# Editing a minibinder against a Microcystis ASCH domain protein

The target was an ASCH domain-containing protein from Microcystis, possibly a single domain of it. Its binding site consisted mostly of loops, with some helix and strand, and mixed basic side chains with polar and hydrophobic ones.

Target sequence: MLHKTILMSIKPKYVEKILKGEKTAEFRRSMYSSIKKGDQVFIYSSSPQKALVGKFIIDEIINDTVENLWKLKGKEGCISYEEFMNYYDGISSGHCLVLKEIITFSAPIKLEELRSQIVNFRVPQSCRYLRPDEIEIFFKIPIASSSKKSLDTIIRY

Starting minibinder, 94 residues: QKKMTDKEQLKEAKRLLKKAEEAENDPEKQKEVIKQMKEFLKDYYKETGSDALLEAVLNGELSAKALVFDVKEAYENLKEELGLDDDDDDDDDN

Here is the predicted structure of the unmutated complex.
Amino acid sequence: MLHKTILMSIKPKYVEKILKGEKTAEFRRSMYSSIKKGDQVFIYSSSPQKALVGKFIIDEIINDTVENLWKLKGKEGCISYEEFMNYYDGISSGHCLVLKEIITFSAPIKLEELRSQIVNFRVPQSCRYLRPDEIEIFFKIPIASSSKKSLDTIIRY
Amino acid sequence: QKKMTDKEQLKEAKRLLKKAEEAENDPEKQKEVIKQMKEFLKDYYKETGSDALLEAVLNGELSAKALVFDVKEAYENLKEELGLDDDDDDDDDN
């Protein structure tokens, strides 16, 4: 089974809720048909934070009417009904990613640093697949609490 | 093929959002600005690798309000790309 790696732009207020474990559902108007359970998603927190901050694994993909998405996952989306309906204005169906294995990086990686290390790094409008050179860099980013402690142990000892 | 710079795309996005507002009660202006927004988003989504959003535009799946929403999002993303997202509002230049 071939898994893809996705970079996703998310507004800072929702990123904060994801990293706290409060938001476990992410709503999108359009999504790649090839996206599937088990795919890795890296989180780019958009303006004003402008940083790569963490990652999650897709646990489930729900493709349904906008009404049903709200009924099924509205609470887990951590978004007001008004904001949700505005996001989907003029659209009758959408996509919901159910998140698992949410990981925070030990420090945010600012957009300026990403651009200094990655040729032609571009923030996606919504999401995009990562290139192999980007994947190689992204998977080396230190993760917070448990991974930082484990990494320090390996390096020092 | 003629490729717009990020700065040119920012100006175009702002112009389209203004035209969409001005066209609210004019069906012929609405028709024209909708066409222009679709062309803008097609080029923008292709350039940024946003294939799923590109498909939505090409298939005619987006209402006029959804197109406006997408152009607003592109405008904000372009401000971020250009380092202008910490600036407040550029509308004073009107």

All structures and effects on binding were computed, so they are plausible estimates rather than measurements. Each mutant carried one binder edit and was compared with the parent, the best design up to that point.

## Mutant 1: Asp51 to Ile

Asp51, in helix 3, rested against target Tyr32. The Ile variant was predicted to bind worse and was dropped. It could not be placed reliably on the target, so contacts offered no explanation.

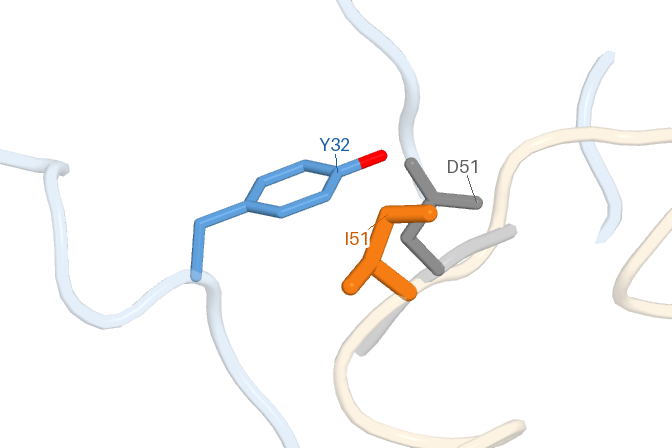
Asp51 to Ile laid onto the parent's pose near target Tyr32, with the old side chain gray, the new one orange and target residues blue. These views use one predicted model apiece and draw its polar contacts as dashes; the description keeps to bonds found in a majority of the models.

## Mutant 2: Phe69 to Tyr

Phe69, in helix 4, lay against target Arg29 and Tyr87. With Tyr, the modelled complex seemed just as tightly bound, and the parent stayed. The new ring met the same partners, suggesting that the hydroxyl added little.

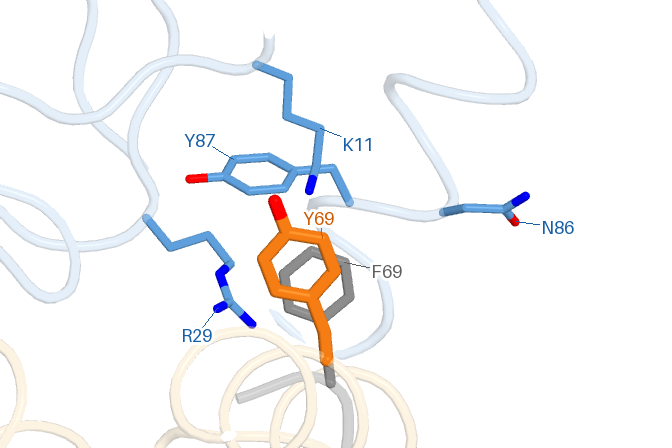
Phe69 to Tyr, with target Lys11, Arg29, Asn86 and Tyr87.

## Mutant 3: Asp85 to Ser

Asp85, in the acidic tail, hydrogen-bonded to target Ser47 and formed a salt bridge with target Lys50. Next to the parent, the Ser mutant was predicted to bind about equally well, and it was not kept. Ser held no lasting contact, so those bonds were probably dispensable, as exposed bonds from a flexible tail often are.

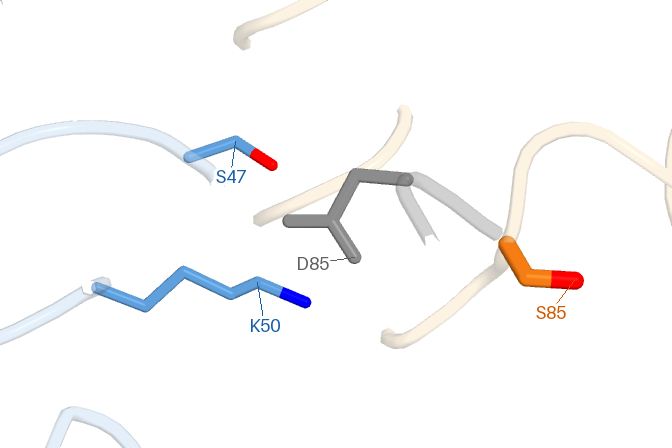
Asp85 to Ser, with target Ser47 and Lys50.

## Mutant 4: Glu61 to Ile

Glu61, in the loop before helix 4, had no persistent target contact. Applied to the parent, the edit to Ile disfavored predicted binding and was discarded. No dependable pose emerged. A branched hydrophobic residue may have suited this loop poorly.

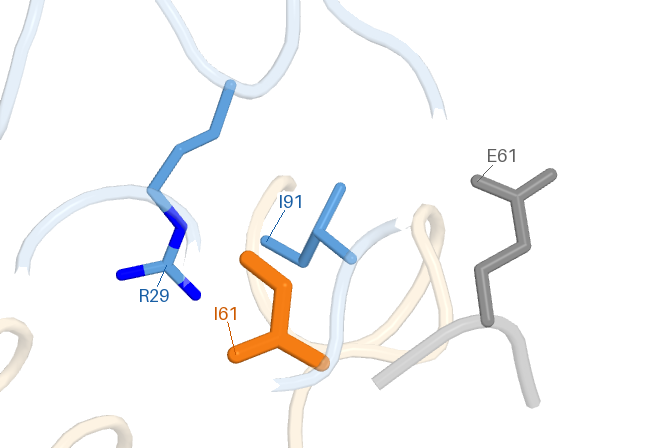
Glu61 to Ile laid onto the parent's pose, with target Arg29 and Ile91.

## Mutant 5: Ser50 to Asp

Ser50, in the loop between helices 2 and 3, only grazed target Tyr32, Gln125 and Cys127. The Asp mutant was logged as far tighter in the prediction and became the parent.

Asp50 settled against target Pro124, Gln125 and Ser126 and hydrogen-bonded to the backbone of Gln125, Ser126 and Cys127. Binder Asn77 also gained a hydrogen bond to target Gln125. A carboxylate can accept bonds from several backbone NH groups at once, which probably anchored this stretch as a short hydroxyl could not.

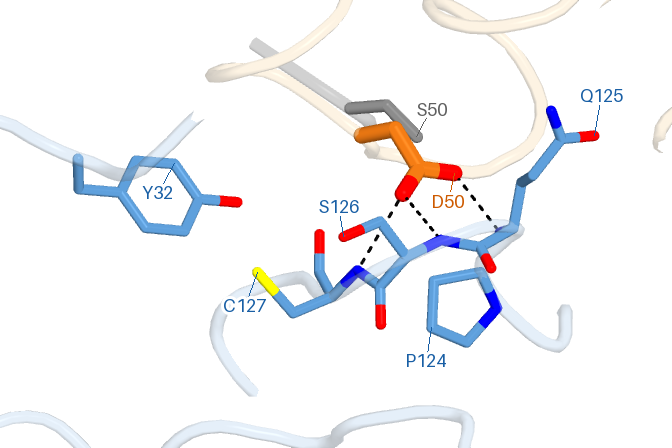
Ser50 to Asp, with target Tyr32 and Pro124 through Cys127.

## Mutant 6: Leu53 to Glu

Leu53, in helix 3, leaned on target Gln125 and Ser126. The Glu variant was a keeper, predicted to bind better, so the parent now carried Asp50 and Glu53.

Glu53 contacted target Ser30 and Ser126 and hydrogen-bonded to the latter. Binder Tyr44 gained a hydrogen bond to target Gln125, and binder Lys65 picked up packing against target Asp89. The two serines apparently preferred a long side chain with a tip that accepts hydrogen bonds.

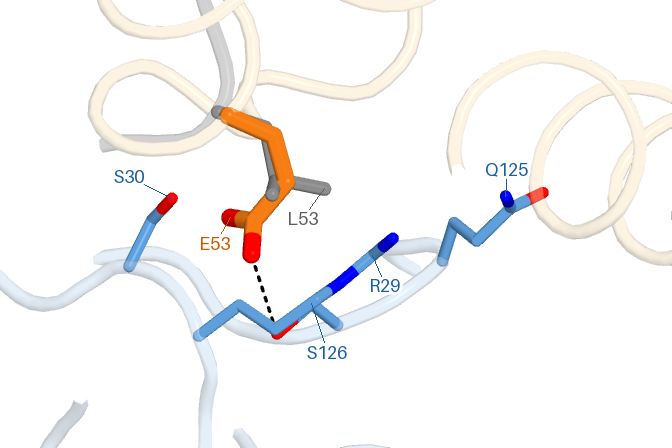
Leu53 to Glu, with target Arg29, Ser30, Gln125 and Ser126.

## Mutant 7: Asn77 to Gln

Asn77, in helix 4, hydrogen-bonded to target Gln125. With Gln, the modelled complex seemed more loosely bound, and the parent stood.

Gln kept that bond and also reached the backbone of target Val123 and Pro124. However, binder Tyr45 and Asp70 lost their bonds to target Gln125, and binder Ser63 came off target Gly90. The extra methylene may have won local bonds at the expense of the wider fit.

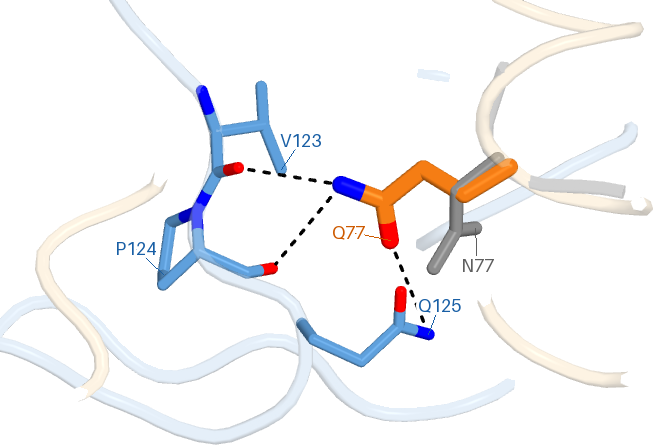
Asn77 to Gln, with target Val123, Pro124 and Gln125.

## Mutant 8: Glu80 to Met

Glu80, in helix 4, lay against target Tyr44 and Lys50 and hydrogen-bonded to that tyrosine. Next to the parent, the Met mutant was predicted to bind far worse and was rejected. Met touched target Ser47 and made a backbone hydrogen bond with Lys50, but no longer engaged the tyrosine. Losing a good hydrogen-bond acceptor, and a negative charge beside a lysine, was the likely cost.

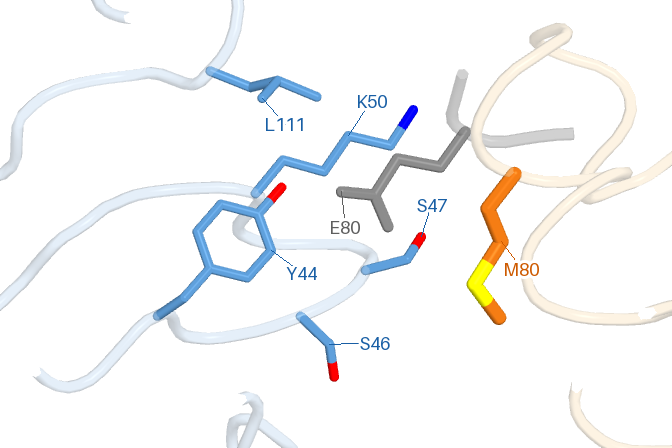
Glu80 to Met, with target Tyr44, Ser47 and Lys50.

## Mutant 9: Asp86 to Tyr

Asp86, in the tail, just brushed target Lys50. The edit to Tyr was computed to be about neutral for binding and was not carried forward. The ring found no stable partner, consistent with a position on the fringe of the interface.

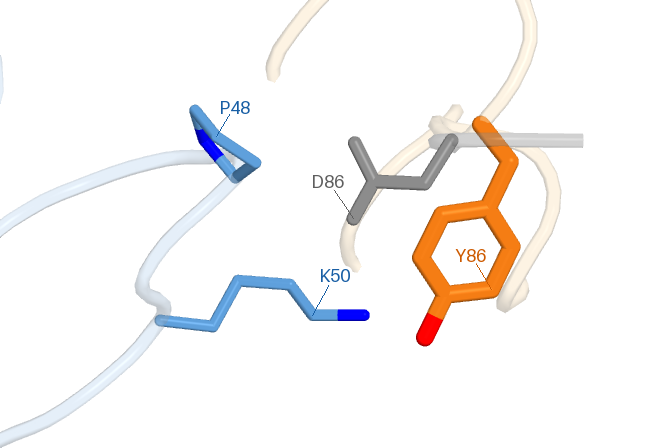
Asp86 to Tyr, with target Pro48 and Lys50.

## Mutant 10: Glu73 to Tyr

Glu73, in helix 4, formed a salt bridge with target Lys11 and touched target Gln125. The Tyr mutant was logged as looser in the prediction and set aside.

Tyr touched both residues but could not supply the salt bridge. Binder Ser63 lost its bond to target Asp89, and binder Lys65 its packing there. Binder Glu80 traded its bond to target Tyr44 for a backbone bond with target Lys50. Ring packing apparently did not make up for the charge pair.

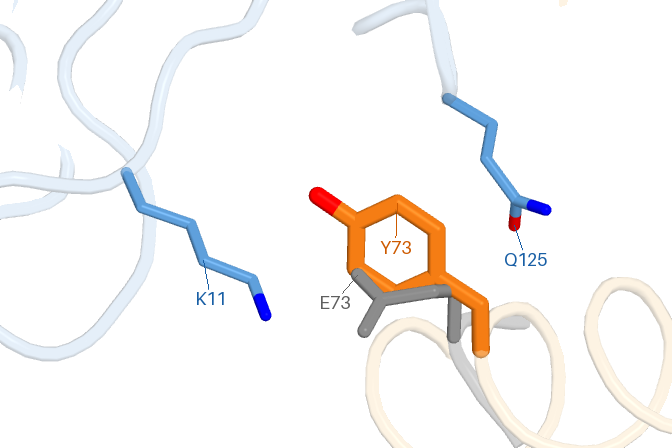
Glu73 to Tyr, with target Lys11 and Gln125.

## Mutant 11: Gly49 to Tyr

Gly49, in the loop after helix 2, made a backbone hydrogen bond with target Tyr32. The Tyr variant was dropped, with far worse predicted binding. Its placement was uncertain, leaving no contacts to interpret. Glycine allows unusual backbone angles, which this turn may have needed to position binder Asp50.

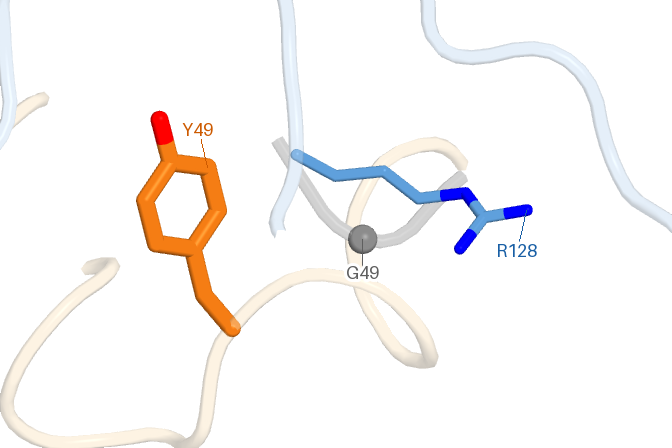
Gly49 to Tyr laid onto the parent's pose, with target Arg128.

## Mutant 12: Glu53 to His

Glu53, in helix 3, touched target Ser30 and hydrogen-bonded to target Ser126. With His, the modelled complex seemed far more loosely bound, so Glu stayed. No trustworthy pose was found. A rigid, mostly neutral ring may have been unable to stand in for the flexible carboxylate.

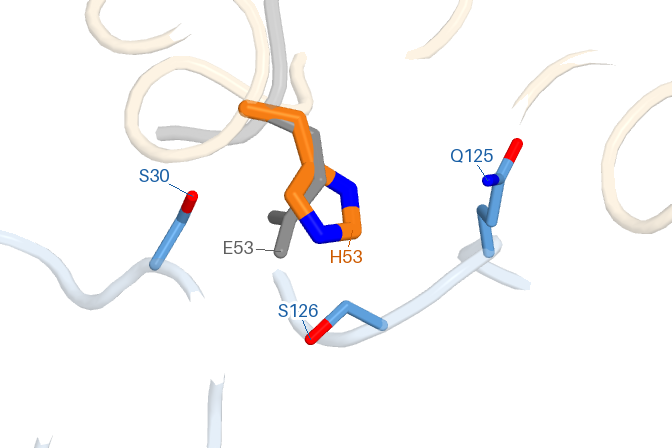
Glu53 to His, with target Ser30, Gln125 and Ser126.

## Mutant 13: Glu61 to Asp

In this parent, loop residue Glu61 made only glancing contact with target Ile91. The Asp mutant was predicted to bind about as well as the parent, which was retained. Asp had no consistent target contact. Taken with the earlier Ile, this suggested that polar or acidic character mattered more here than reach.

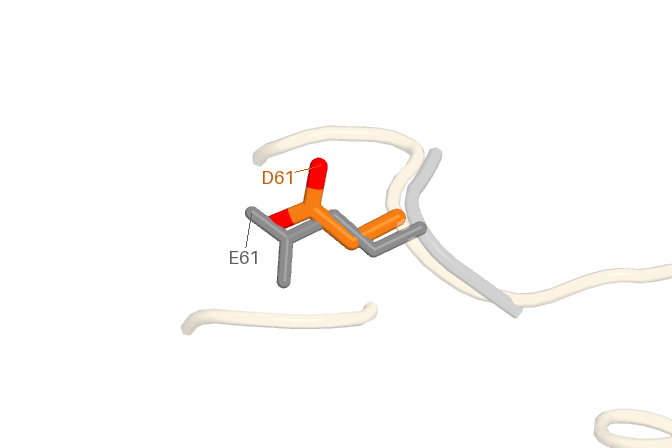
Glu61 to Asp, with no target residue close enough to be drawn.

## Mutant 14: Glu47 to Trp

Glu47, in helix 2, lightly touched target Arg122. Applied to the parent, the edit to Trp strongly disfavored predicted binding and was discarded.

Trp47 made a backbone hydrogen bond with that arginine, but binder Thr48 lost its packing there, and binder Ser63 lost its bond to target Asp89. The bulky ring may have disturbed the fit while removing a helpful negative charge.

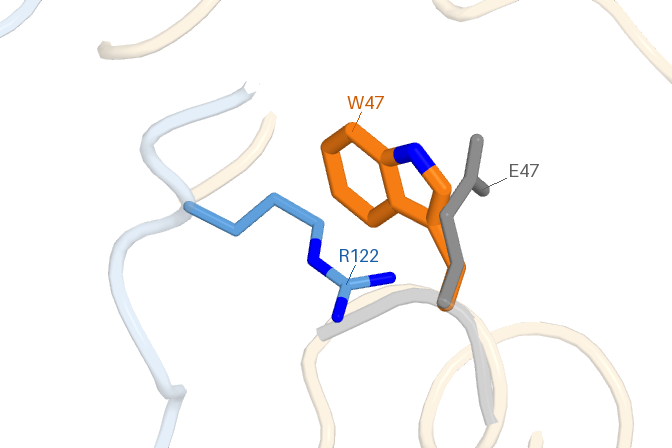
Glu47 to Trp, with target Arg122.

## Mutant 15: Ala52 to Ser

Ala52, in helix 3, sat against target Ser30 and Met31. The Ser mutant was logged as far looser in the prediction, and the parent stayed.

Ser kept both contacts and added target Tyr32, but formed no hydrogen bond with the target. Binder Ser63 left target Gly90, and binder Asp70 lost its backbone bond with target Gln125. An unpaired hydroxyl or a less stable helix could be responsible, though the contacts did not explain so large a loss.

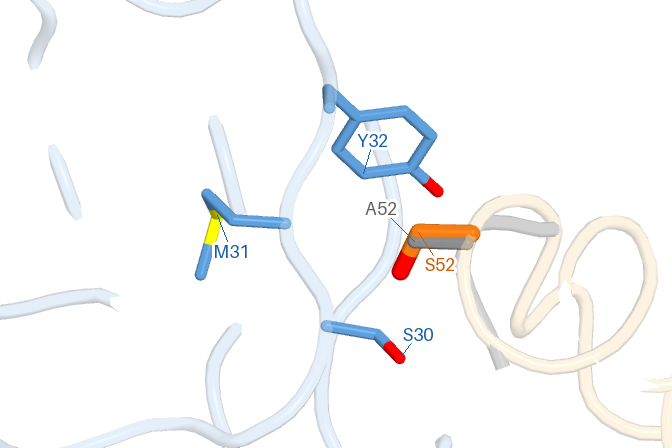
Ala52 to Ser, with target Ser30, Met31 and Tyr32.

## Mutant 16: Leu78 to Asp

Leu78, in helix 4, scarcely reached target Arg122. The Asp variant was predicted to bind far worse and was dropped. The binder adopted a different pose, with Asp78 skimming target Ser47. Leu may have supported the binder's own helical packing, a role poorly suited to a short, charged residue.

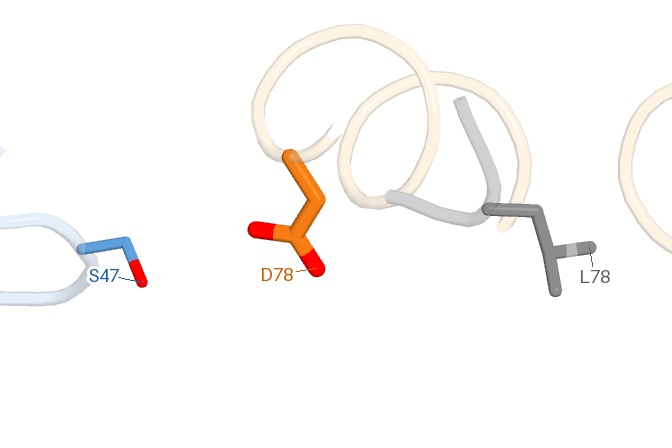
Leu78 to Asp, with the parent laid onto the mutant's pose near target Ser47.

## Mutant 17: Asp70 to Val

Asp70, in helix 4, formed a salt bridge with target Arg29 and a backbone hydrogen bond with target Gln125. With Val, the modelled complex seemed more loosely bound, and the edit was not kept.

Val only grazed the arginine, which paired with binder Glu73 instead. Binder Tyr45 lost its bond to target Gln125, and binder Ser63 let go of target Asp89 and Gly90. The substitute salt bridge apparently did not compensate.

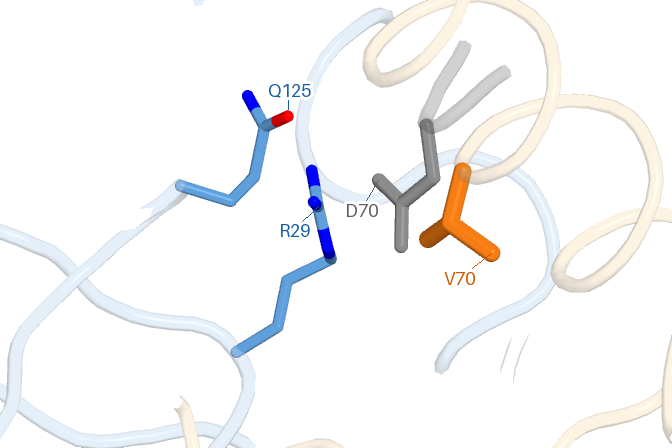
Asp70 to Val, with target Arg29 and Gln125.

## Mutant 18: Glu53 to Val

Glu53, in helix 3, spanned target Ser30 and Ser126, bonding to the latter. Next to the parent, the Val mutant was predicted to bind far worse and was rejected. Val made only faint contact with target Arg29, Ser30 and Ser126, and binder Asp85 lost its bonds to target Ser47 and Lys50. Val probably lacked both the reach and the polar tip this position favored.

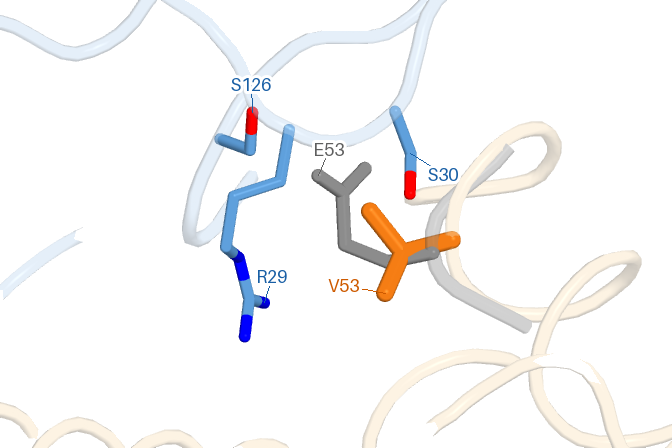
Glu53 to Val, with target Arg29, Ser30 and Ser126.

## Final design: Ser50 to Asp and Leu53 to Glu

The best design carried these two edits. It was predicted to bind far better than the start, with a confidently modelled interface.

Final sequence: QKKMTDKEQLKEAKRLLKKAEEAENDPEKQKEVIKQMKEFLKDYYKETGDDAELEAVLNGELSAKALVFDVKEAYENLKEELGLDDDDDDDDDN

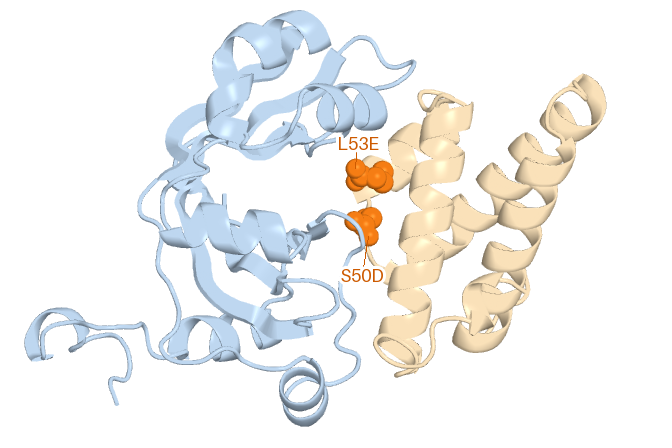
The final complex, with the target pale blue, the binder pale orange and the edited side chains, Asp50 and Glu53, as orange spheres.

## What this target wants from a binder

The predictions favored a polar grip on target Pro124 through Cys127: Asp at binder position 50 to bond with the backbone, and Glu at 53 to reach target Ser126. Binder Tyr44, Tyr45 and Asn77 hydrogen-bonded to target Gln125, with Asn preferred to the longer Gln.

Along helix 4, they favored acids: Asp70 for target Arg29, Glu73 for target Lys11, and Glu80 for target Tyr44 and Lys50. Either Phe or Tyr served at binder position 69. Binder Asp6 and Glu81 paired with target arginines but were never edited.

On the binder, the predictions also favored keeping Gly49, Ala52 and Leu78. They argued against His or Val at 53, and against replacing the acids at 47, 51, 61, 70, 73 or 80 with the hydrophobic or aromatic residues tried. Edits at tail positions 85 and 86 made little predicted difference.